# A nanobody on an arginine-rich face of a bacterial oxidoreductase

The surface in question is a patchwork of helix ends and loops, with arginine side chains standing up from it and stretches of exposed backbone between them. The target is an oxidoreductase from a Gammaproteobacteria bacterium, and the sequence shown may be only one domain of it. The binder is a nanobody, which covers this face with its three CDR loops. Nothing here was tested at the bench: the structures are computed, and so is every judgment about binding.

Target sequence: MRLITTVNGYPERQEIDSIWSGYDEPLRLDDEAPRSKAASSLQIEADALPDAFQPHLETTRLILLHLPVFTDGRPYSLAAMLRQHYRYGGEIRIFGDVRAAQLDHLHRCGINSFVLKEDQDAASALDQIGYFSKWYQPNISA

Starting nanobody: DVQLQASGGGSVQAGGSLRLSCVASQNLLSTVERGWYRQVPGSQRERVALIFLDETEYAGSVEGRFTISRDNAKNSIYLQMNNLKPEDSAVYYCRAKLWNEYWGQGTQVTVSS

Modelled complex:
Amino acid sequence: MRLITTVNGYPERQEIDSIWSGYDEPLRLDDEAPRSKAASSLQIEADALPDAFQPHLETTRLILLHLPVFTDGRPYSLAAMLRQHYRYGGEIRIFGDVRAAQLDHLHRCGINSFVLKEDQDAASALDQIGYFSKWYQPNISA
Amino acid sequence: DVQLQASGGGSVQAGGSLRLSCVASQNLLSTVERGWYRQVPGSQRERVALIFLDETEYAGSVEGRFTISRDNAKNSIYLQMNNLKPEDSAVYYCRAKLWNEYWGQGTQVTVSS
């Protein structure tokens, strides 16, 4: 699987073995009560409600957003809500039907980590990401 | 639209201590990485200390002498600087990182021999 991130302020590409690479296996909100409170990542489905995920925002390093189909707007809205309303500062990683052409829009909604669908062109995805990296330079922040 | 205000800089003799403060304009979650950077004229900013959740990280040159801490009730982070050396002289900037980043205006620290 190919991961593209902007977490360091510039686009980086990696080959990964799991969608949660770099973290522990995620807590899923529809699971039975977890036996461990040490989970560092959370997986959110497109139909997630704030009451279900809000309690985890203070402790979770990674939020995994599932994009079931590229035309589903709910994960975009969830990302924007996490960043703008809840001021979540951790990594937001999107996976599923993630296509290179959508990365600019996904990034503008606050997503900074992208697991590409297997048939997507990673070079095209890096070009999309490379454009918006110029907005992260410290001397330009408004 | 987070604004950061840094303070607590000043002049001190080598071996002395200073405590820097950085206040945010709004309450930020523990998942917002915050930290301190420093810059001397003509050089790039360098990382000094970070705090994320309950974890901290330090540059090797300050480890054991500097301590970063957070007070969520005051929307603030701090840098306790002990056993200061002349090479610690710089402008110190605080930073908050979301998917974008916000910087404080800086506070000057000057350590004389």
């Amino acid at each position: 699987m190919r991961l593209i991130t902007t977490v360091n302020g510039y686009p980086e590409r990696q080959e990964i073995d799991s969608i949660w690479s770099g973290y522990d296996e995620p807590l899923r909100l529809d699971d039975e009560a977890p036996r461990s409170k040490a989970a560092s990542s959370l997986q959110i489905e497109a139909d997630a409600l704030p009451d279900a995920f809000q309690p985890h925002l203070e402790t979770t390093r990674l939020i995994l957003l599932h994009l079931p189909v590229f035309t589903d707007g709910r994960p975009y809205s969830l990302a924007a809500m996490l960043r703008q309303h809840y001021r979540y500062g951790g990594e937001i990683r999107i996976f599923g039907d993630v296509r290179a052409a959508q990365l600019d829009h996904l990034h503008r909604c606050g997503i900074n980590s992208f697991v590409l669908k297997e048939d997507q062109d990673a070079a095209s995805a890096l070009d999309q990401i490379g454009y918006f990296s110029k907005w992260y330079q410290p001397n330009i922040s408004a | 639209d987070v604004q950061l205000q840094a303070s607590g800089g000043g002049s001190v003799q080598a071996g002395g201590s200073l405590r820097l403060s950085c206040v945010a304009s709004q309450n930020l979650l523990s998942t917002v990485e915050r930290g301190w950077y420093r810059q001397v004229p003509g050089s790039q900013r360098e990382r000094v200390a970070l705090i994320f959740l309950d974890e901290t990280e330090y540059a090797g040159s300050v480890e054991g002498r500097f301590t970063i801490s957070r007070d969520n009730a005051k929307n603030s982070i701090y840098l306790q600087m002990n056993n200061l050396k002349p090479e610690d002289s710089a402008v110190y900037y605080c930073r908050a990182k979301l998917w974008n980043e916000y910087w404080g205006q800086g506070t000057q620290v000057t350590v004389s021999s």

Residues are numbered sequentially along each chain, not by an antibody scheme.

In the starting model, CDR1 lies over the target's L57, E58 and the R87–G90 loop. Binder Q26 hydrogen-bonds to R87, L29 packs nearby, S30 bonds to E58, and T31 reaches G89 and G90. CDR2 sits over T59 and R61, with F52 and L53 packing there and E55 forming a salt bridge to R61. In CDR3, K97 bonds to the backbone of V7, L98 rests on R87, and W99 packs against R83 and G110. Each round below changes the working design, which is replaced only when a variant is predicted to be better.

## Round 1: L29→P, T56→P and L98→G

Three mutations arrive together. In CDR1, L29 packs on the target's L57, E58, R87 and Y88. In CDR2, T56 has no steady contact with the target. In CDR3, L98 packs on R87.

Taken together, these changes may well bind the target more tightly than the starting design, by the model's reckoning, and all three are carried forward. P29 keeps only E58 and R87, P56 still touches nothing steadily, and G98 just grazes G89. Binder V2 and L28 now pack on R87, while S30 holds the backbone of E58. Proline may help by stiffening its loop, but the round cannot say which mutation matters.

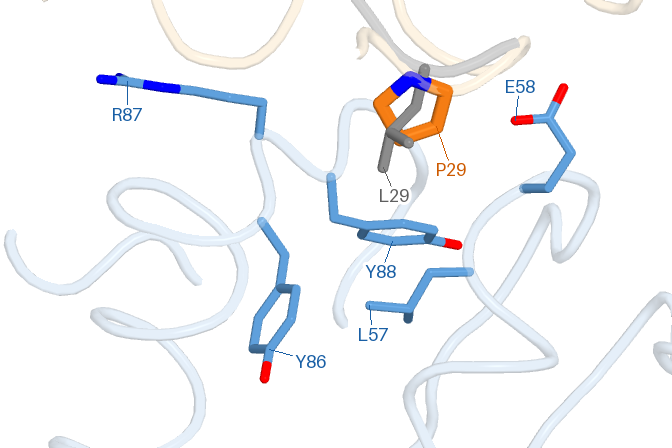
Close-up of L29→P, with the old side chain in gray, the new one in orange and target residues including L57, E58, R87 and Y88 in blue. Dashes in these pictures mark polar contacts in a single prediction; the discussion ignores those that don't recur across predictions.

## Round 2: S30→G

S30 sits in CDR1 directly over the target's E58. It bonds to that residue's backbone twice, once through its own backbone and once through its side chain.

In the S30→G variant, recognition of the target is predicted to be much poorer, so S30 stays. The model no longer settles on a binding pose, which leaves no new contacts to interpret. Glycine removes the side chain that made one of the bonds and also loosens the backbone, and either could plausibly contribute.

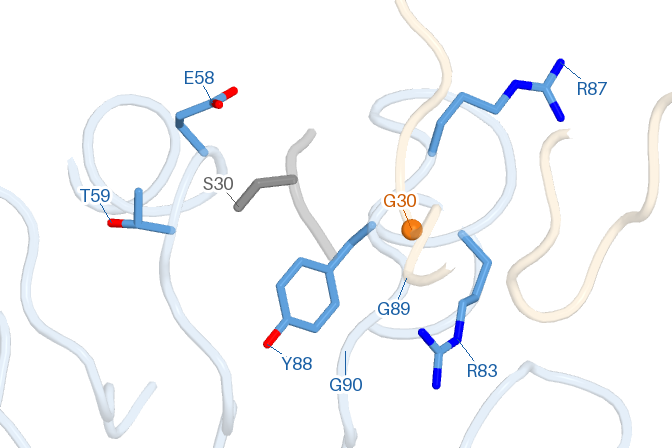
Close-up of S30→G, laid onto the earlier design's pose, with target residues including E58, R87 and G89.

## Round 3: P29→L

This mutation restores the starting residue at position 29, now in the company of P56 and G98. P29 packs on the target's E58 and R87.

The flag on P29→L is a possible affinity loss, and a large one as modelled; P29 is kept. The variant has no reliable placement on the target. Leucine offers plenty of greasy surface, so what is missing is probably proline's restraint on the loop.

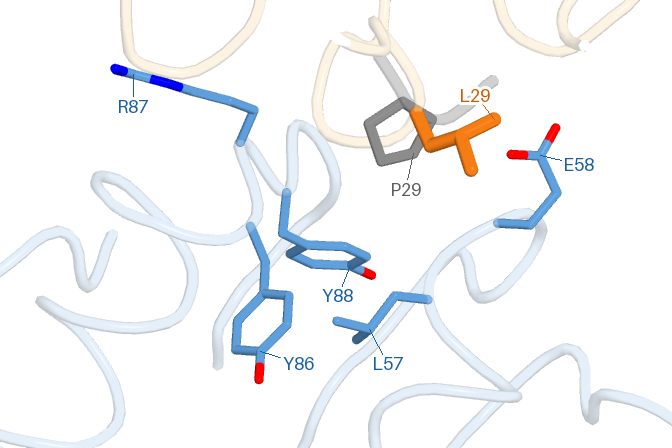
Close-up of P29→L, laid onto the earlier design's pose, with target residues including L57, E58, R87 and Y88.

## Round 4: P29→R

The same proline, still against E58 and R87, is exchanged for a long, positively charged side chain.

Taken alone, the P29→R variant may well bind the target far less tightly than the working design, according to the prediction, and it is set aside. Again the modelled pose is too uncertain to read contacts from. Besides losing proline's rigidity, the loop now carries a positive charge close to the target's own R87, which is likely to be unfavorable.

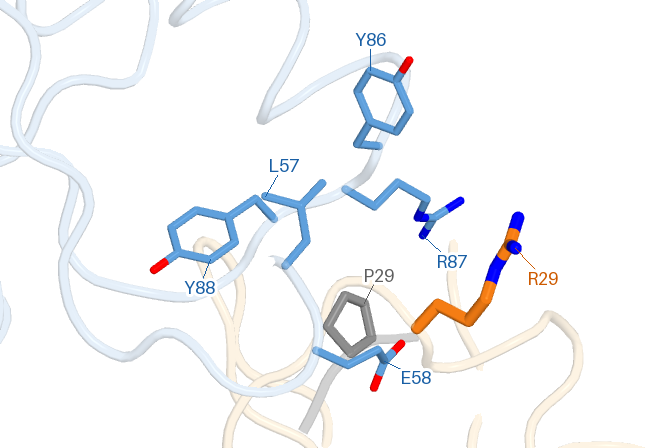
Close-up of P29→R, with target residues including E58, Y86 and R87.

## Round 5: S30→N

Position 30 is changed once more, this time to a larger polar residue. S30 still makes its two bonds to the backbone of E58.

In the S30→N variant, recognition of the target is predicted to be better, and N30 joins the working design. N30 bonds to E58 through its own backbone. The larger shift is in CDR2, where F52 packs on R61, L53 packs on T59, and E55 forms a salt bridge with R61. In exchange, V2 and L28 lose their packing on R87, and P29 lets go of E58. The opposite charges of E55 and R61 may account for part of the gain, though the contacts do not show how asparagine brings this about.

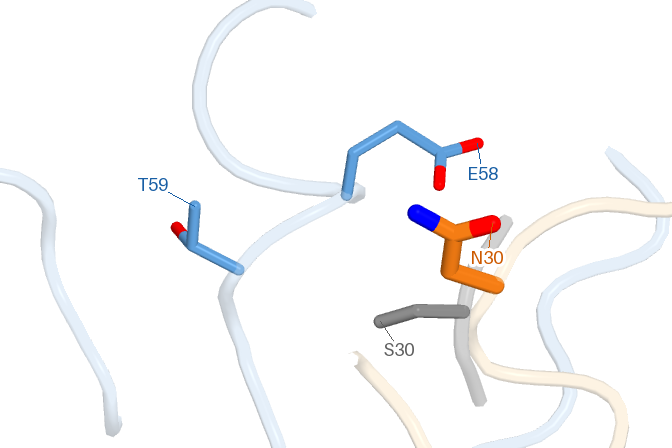
Close-up of S30→N, with target residues E58 and T59.

## Round 6: F52→K

F52, in CDR2, lays its aromatic ring on the target's R61. The mutation puts a flexible, positively charged chain there instead.

The flag on F52→K is a possible affinity loss, of moderate size in the prediction, and F52 remains. K52 finds no steady partner on the target, although binder D1 picks up a salt bridge with R87. Lysine and R61 carry the same charge, so mild repulsion probably replaces useful packing.

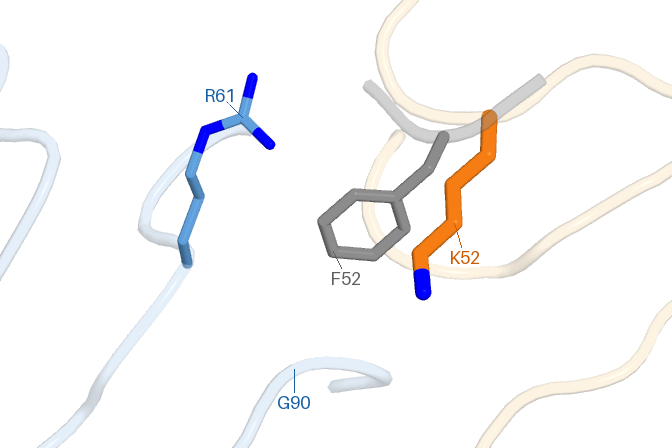
Close-up of F52→K, with target residues R61 and G90.

## Round 7: W99→Y

W99 is the large aromatic residue of CDR3. In the working design it packs on the target's R83, H107, G110 and N112.

Taken alone, the W99→Y variant may well bind the target far less tightly than the working design, the model suggests, so W99 stays. Yet Y99 still packs on R83, G110 and N112, and its side chain bonds to the backbone of H107; D1 also gains a salt bridge with R87. These contacts do not explain so steep a drop. The added hydroxyl may simply suit this spot poorly.

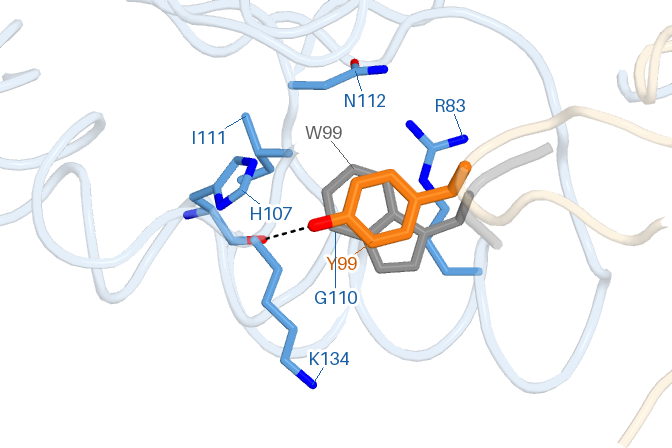
Close-up of W99→Y, with target residues including R83, H107, G110 and N112.

## Round 8: W99→F

The same tryptophan, with the same four target neighbors, is replaced by a smaller aromatic ring that has no hydroxyl.

In the W99→F variant, recognition of the target is predicted to be intact, about level with the working design, which keeps its tryptophan. F99 packs on R83, H107, G110 and N112, just as W99 does. A plain aromatic ring seems to be enough here, which fits the idea that tyrosine's hydroxyl, not its smaller size, is the problem.

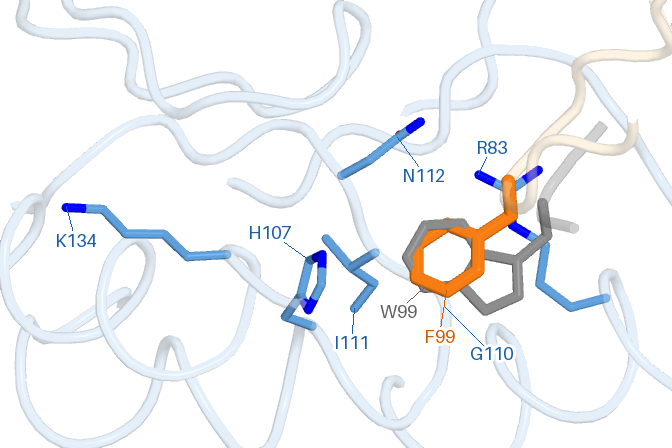
Close-up of W99→F, with target residues including R83, H107, G110 and N112.

## Round 9: P29→N, P56→T and G98→L

Positions 56 and 98 return to their starting residues while position 29 becomes asparagine. Beforehand, P29 packs on the target's R87, P56 has no steady contact, and G98 only brushes G89.

The flag on this trio is a possible affinity loss, predicted to be large, and none of it is kept. On paper the interface looks busier: N29 packs on E58 and its side chain bonds to the backbone of Y86 and R87, L98 packs on R87, R45 pairs with N139 backbone to backbone, and K97 bonds to the backbone of V7. W99 loses N112. The contacts therefore do not explain the result, and the blame cannot be divided among the three.

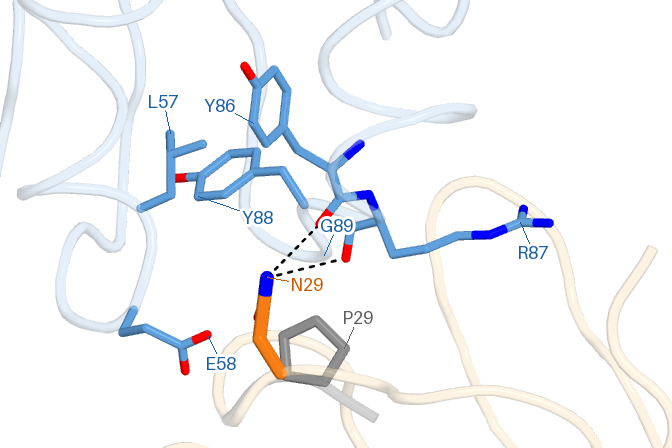
Close-up of P29→N, with target residues including E58, Y86 and R87.

## Round 10: P29→K, N30→H and W99→L

Two neighbors in CDR1 and the CDR3 tryptophan change together. P29 packs on R87, N30 bonds to E58 through its backbone, and W99 packs on R83, H107, G110 and N112.

Taken together, these mutations may well bind the target far less tightly than the working design, on the model's estimate, and they are dropped. No dependable pose emerges. A lysine near R87 puts like charges close together, which may contribute, but the round does not separate the three effects.

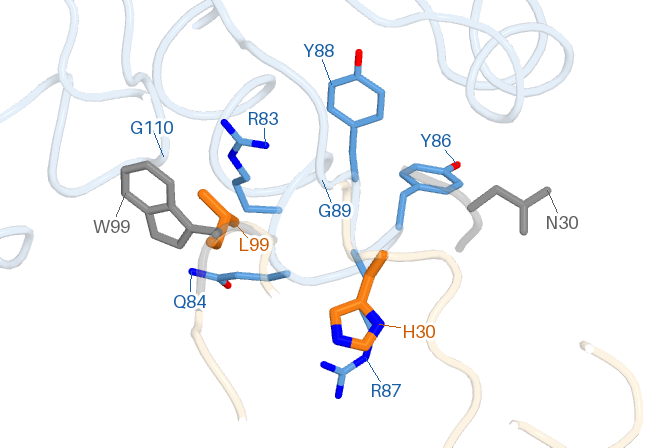
Close-up of W99→L and N30→H, laid onto the earlier design's pose, with target residues including R83, R87 and G110.

## Round 11: L28→E, T31→Y and L53→Y

L28 only grazes the target's R87. T31 packs on Y88 and G89, and its side chain bonds to the backbone of G89. L53, in CDR2, packs on T59 and R61.

In this triple variant, recognition of the target is predicted to be much poorer, and the working design is unchanged. The model cannot place the binder with any assurance. Two bulky rings replacing smaller side chains may crowd the interface, but the shares of the three mutations remain unknown.

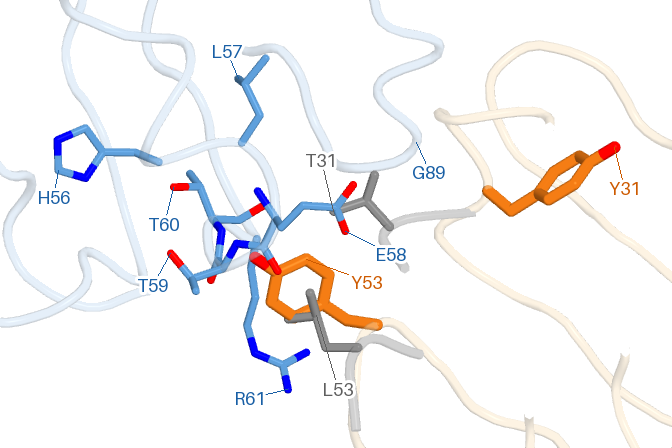
Close-up of L53→Y and T31→Y, laid onto the earlier design's pose, with target residues including E58, T59, R61 and G89.

## Round 12: P29→A, F52→Y and L53→F

This set touches CDR1 once and CDR2 twice. P29 packs on R87, F52 on R61, and L53 on T59 and R61.

The flag on the combination is a possible affinity loss, again large in the prediction, and all three original residues stay. The modelled interface is too uncertain to describe. Alanine gives up proline's restraint while phenylalanine adds bulk at position 53; either could matter, and nothing here tells them apart.

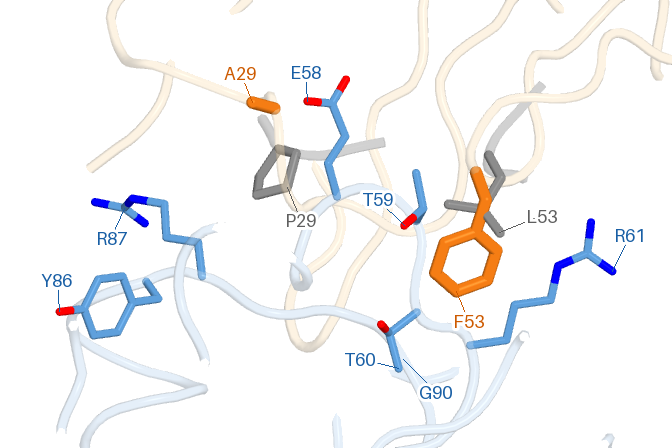
Close-up of L53→F and P29→A, with target residues including T59, R61 and R87.

## Round 13: L53→Y

Here the CDR2 leucine, packed on the target's T59 and R61, is changed to tyrosine with nothing else altered.

Taken alone, the L53→Y variant may well bind the target far less tightly than the working design, as predicted, and L53 stays. No trustworthy pose is left. The larger, partly polar ring probably does not fit where a compact greasy side chain does. This single change would be enough to sink the triple variant of round 11, whatever its partners add.

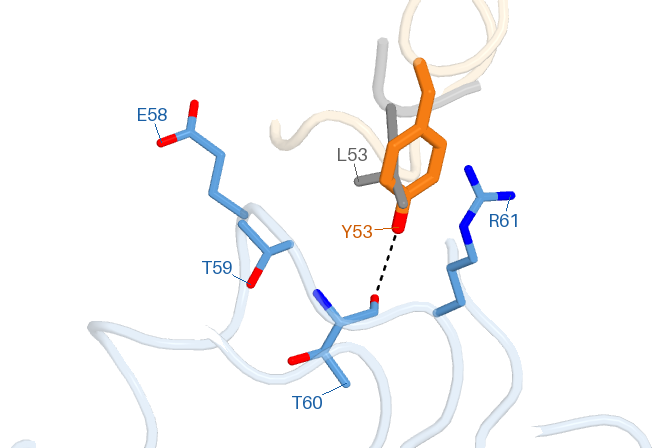
Close-up of L53→Y, with target residues E58, T59, T60 and R61.

## Round 14: P29→Y

P29, packed on the target's R87, is replaced by a large aromatic residue.

In the P29→Y variant, recognition of the target is predicted to be much poorer, and the proline is retained. The binding pose is lost in the model. Tyrosine could in principle stack on an arginine, so the likelier reason is once more the loss of proline's rigidity.

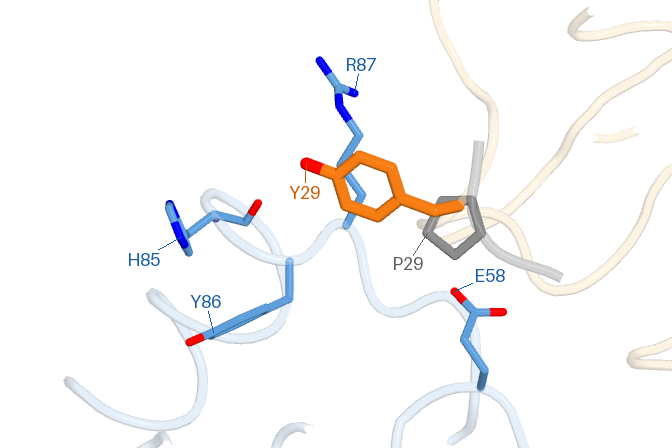
Close-up of P29→Y, laid onto the earlier design's pose, with target residues including E58, Y86 and R87.

## Round 15: L53→I

Position 53 is changed to a residue of the same size and greasiness as leucine, but branched closer to the backbone. L53 packs on T59 and R61.

The flag on L53→I is a possible affinity gain in the model's view, and I53 enters the working design. It packs on the same two target residues, so the contact pattern does not explain the improvement. The different branching may fill the space slightly better.

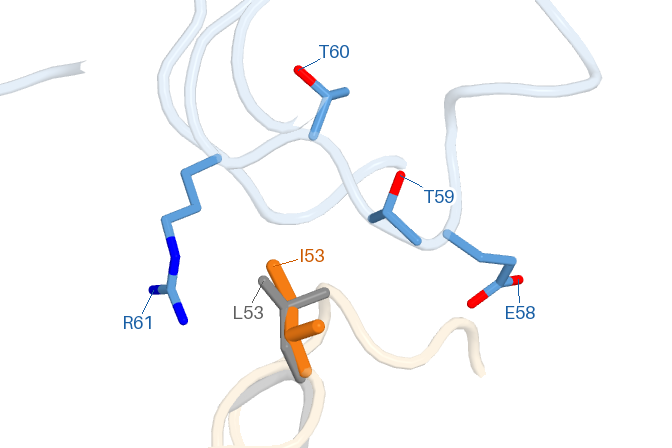
Close-up of L53→I, with target residues E58, T59, T60 and R61.

## Round 16: T31→F

T31 packs on the target's Y88 and G89, and its side chain bonds to the backbone of G89. Phenylalanine is bigger and cannot make that bond.

Taken alone, the T31→F variant may well bind the target far less tightly than the working design, by prediction, and T31 stays. The model offers no firm pose. Losing the hydroxyl, and with it the bond to G89, is a likely part of the reason.

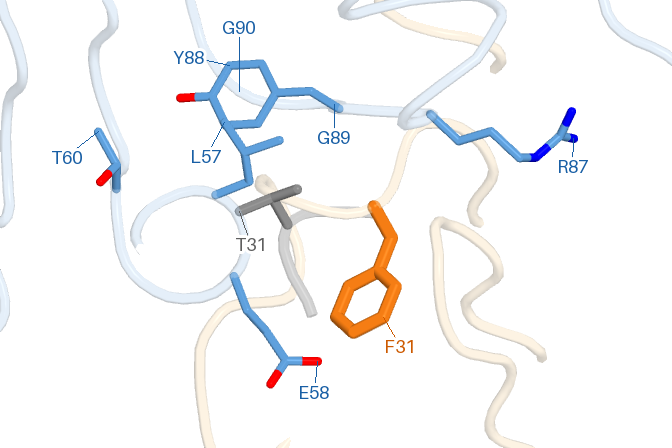
Close-up of T31→F, with target residues including R87, Y88, G89 and G90.

## Round 17: W99→L

The CDR3 tryptophan, which now also packs on the target's I111 along with R83, H107, G110 and N112, gives way to a smaller side chain without a ring.

In the W99→L variant, recognition of the target is predicted to be poorer, a clear drop but not an extreme one, and W99 is kept. L99 packs on R83 alone. The loss of broad aromatic contact is the probable cause.

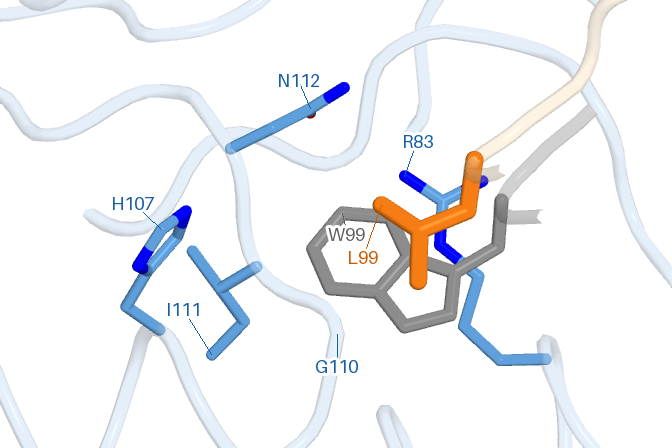
Close-up of W99→L, with target residues R83, H107, G110, I111 and N112.

## Round 18: V32→T

V32, at the end of CDR1, makes only light contact with the target's R87 and G89. Threonine has nearly the same shape but swaps a methyl group for a hydroxyl.

The flag on V32→T is a possible affinity loss, and a large one as computed, so V32 stays. The pose is no longer well defined. Such slight contact does not explain the size of the effect; perhaps the position needs a purely greasy side chain.

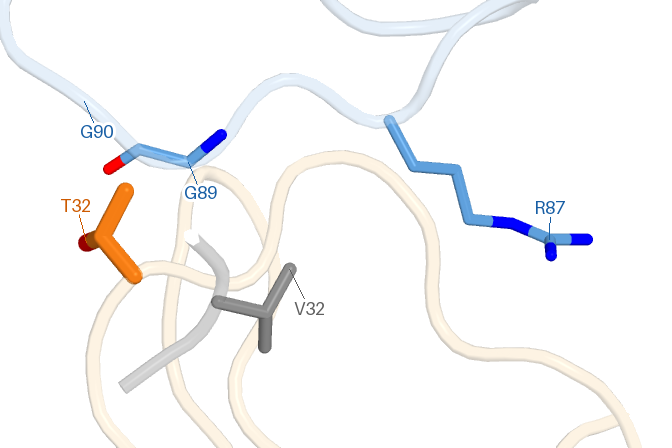
Close-up of V32→T, laid onto the earlier design's pose, with target residues R87, G89 and G90.

## The final design

The best design is the one reached in round 15. It carries L29→P, S30→N, L53→I, T56→P and L98→G, and it is predicted to bind far better than the starting nanobody, with a confidently modelled interface.

Final nanobody: DVQLQASGGGSVQAGGSLRLSCVASQNLPNTVERGWYRQVPGSQRERVALIFIDEPEYAGSVEGRFTISRDNAKNSIYLQMNNLKPEDSAVYYCRAKGWNEYWGQGTQVTVSS

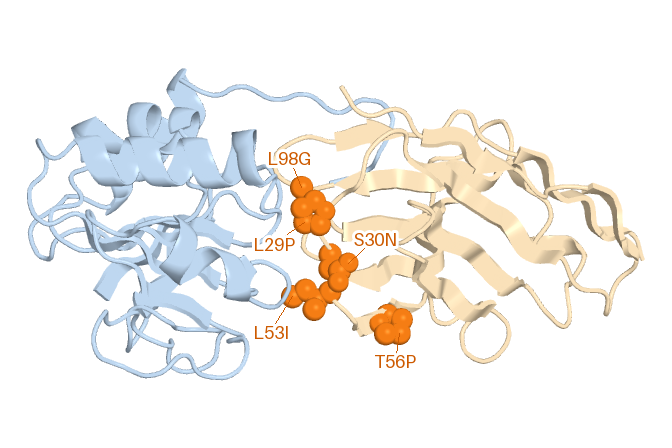
The whole final complex, with the target in pale blue, the binder in pale orange and the side chains that differ from the start as orange spheres.

## What this target wants from a binder

The predictions favor a CDR1 that is held firmly in shape. Proline suits position 29: leucine, arginine and tyrosine each cost a great deal when swapped in singly, while asparagine, lysine and alanine failed only in company. At position 30, asparagine is favored over serine, and serine over glycine. T31 is best left as a small residue whose side chain can bond to the backbone of the target's G89, and V32 is best left greasy.

In CDR2, the target's R61 is the center of attention. The models favor an aromatic F52 packed on it and E55 paired with its charge, though E55 itself was never varied. Position 53 calls for a compact, branched, greasy side chain, with isoleucine ahead of leucine and tyrosine strongly disfavored.

In CDR3, position 99 needs a broad, greasy aromatic ring over R83, H107, G110 and N112. Tryptophan and phenylalanine look equivalent, leucine is weaker, and tyrosine is much worse.

What to avoid is positive charge facing R61 or R87, and extra bulk at position 53. P56 and G98 remain open questions, because they only ever changed alongside position 29. More contacts are no guarantee either: round 9 gained several and was still predicted to be much worse.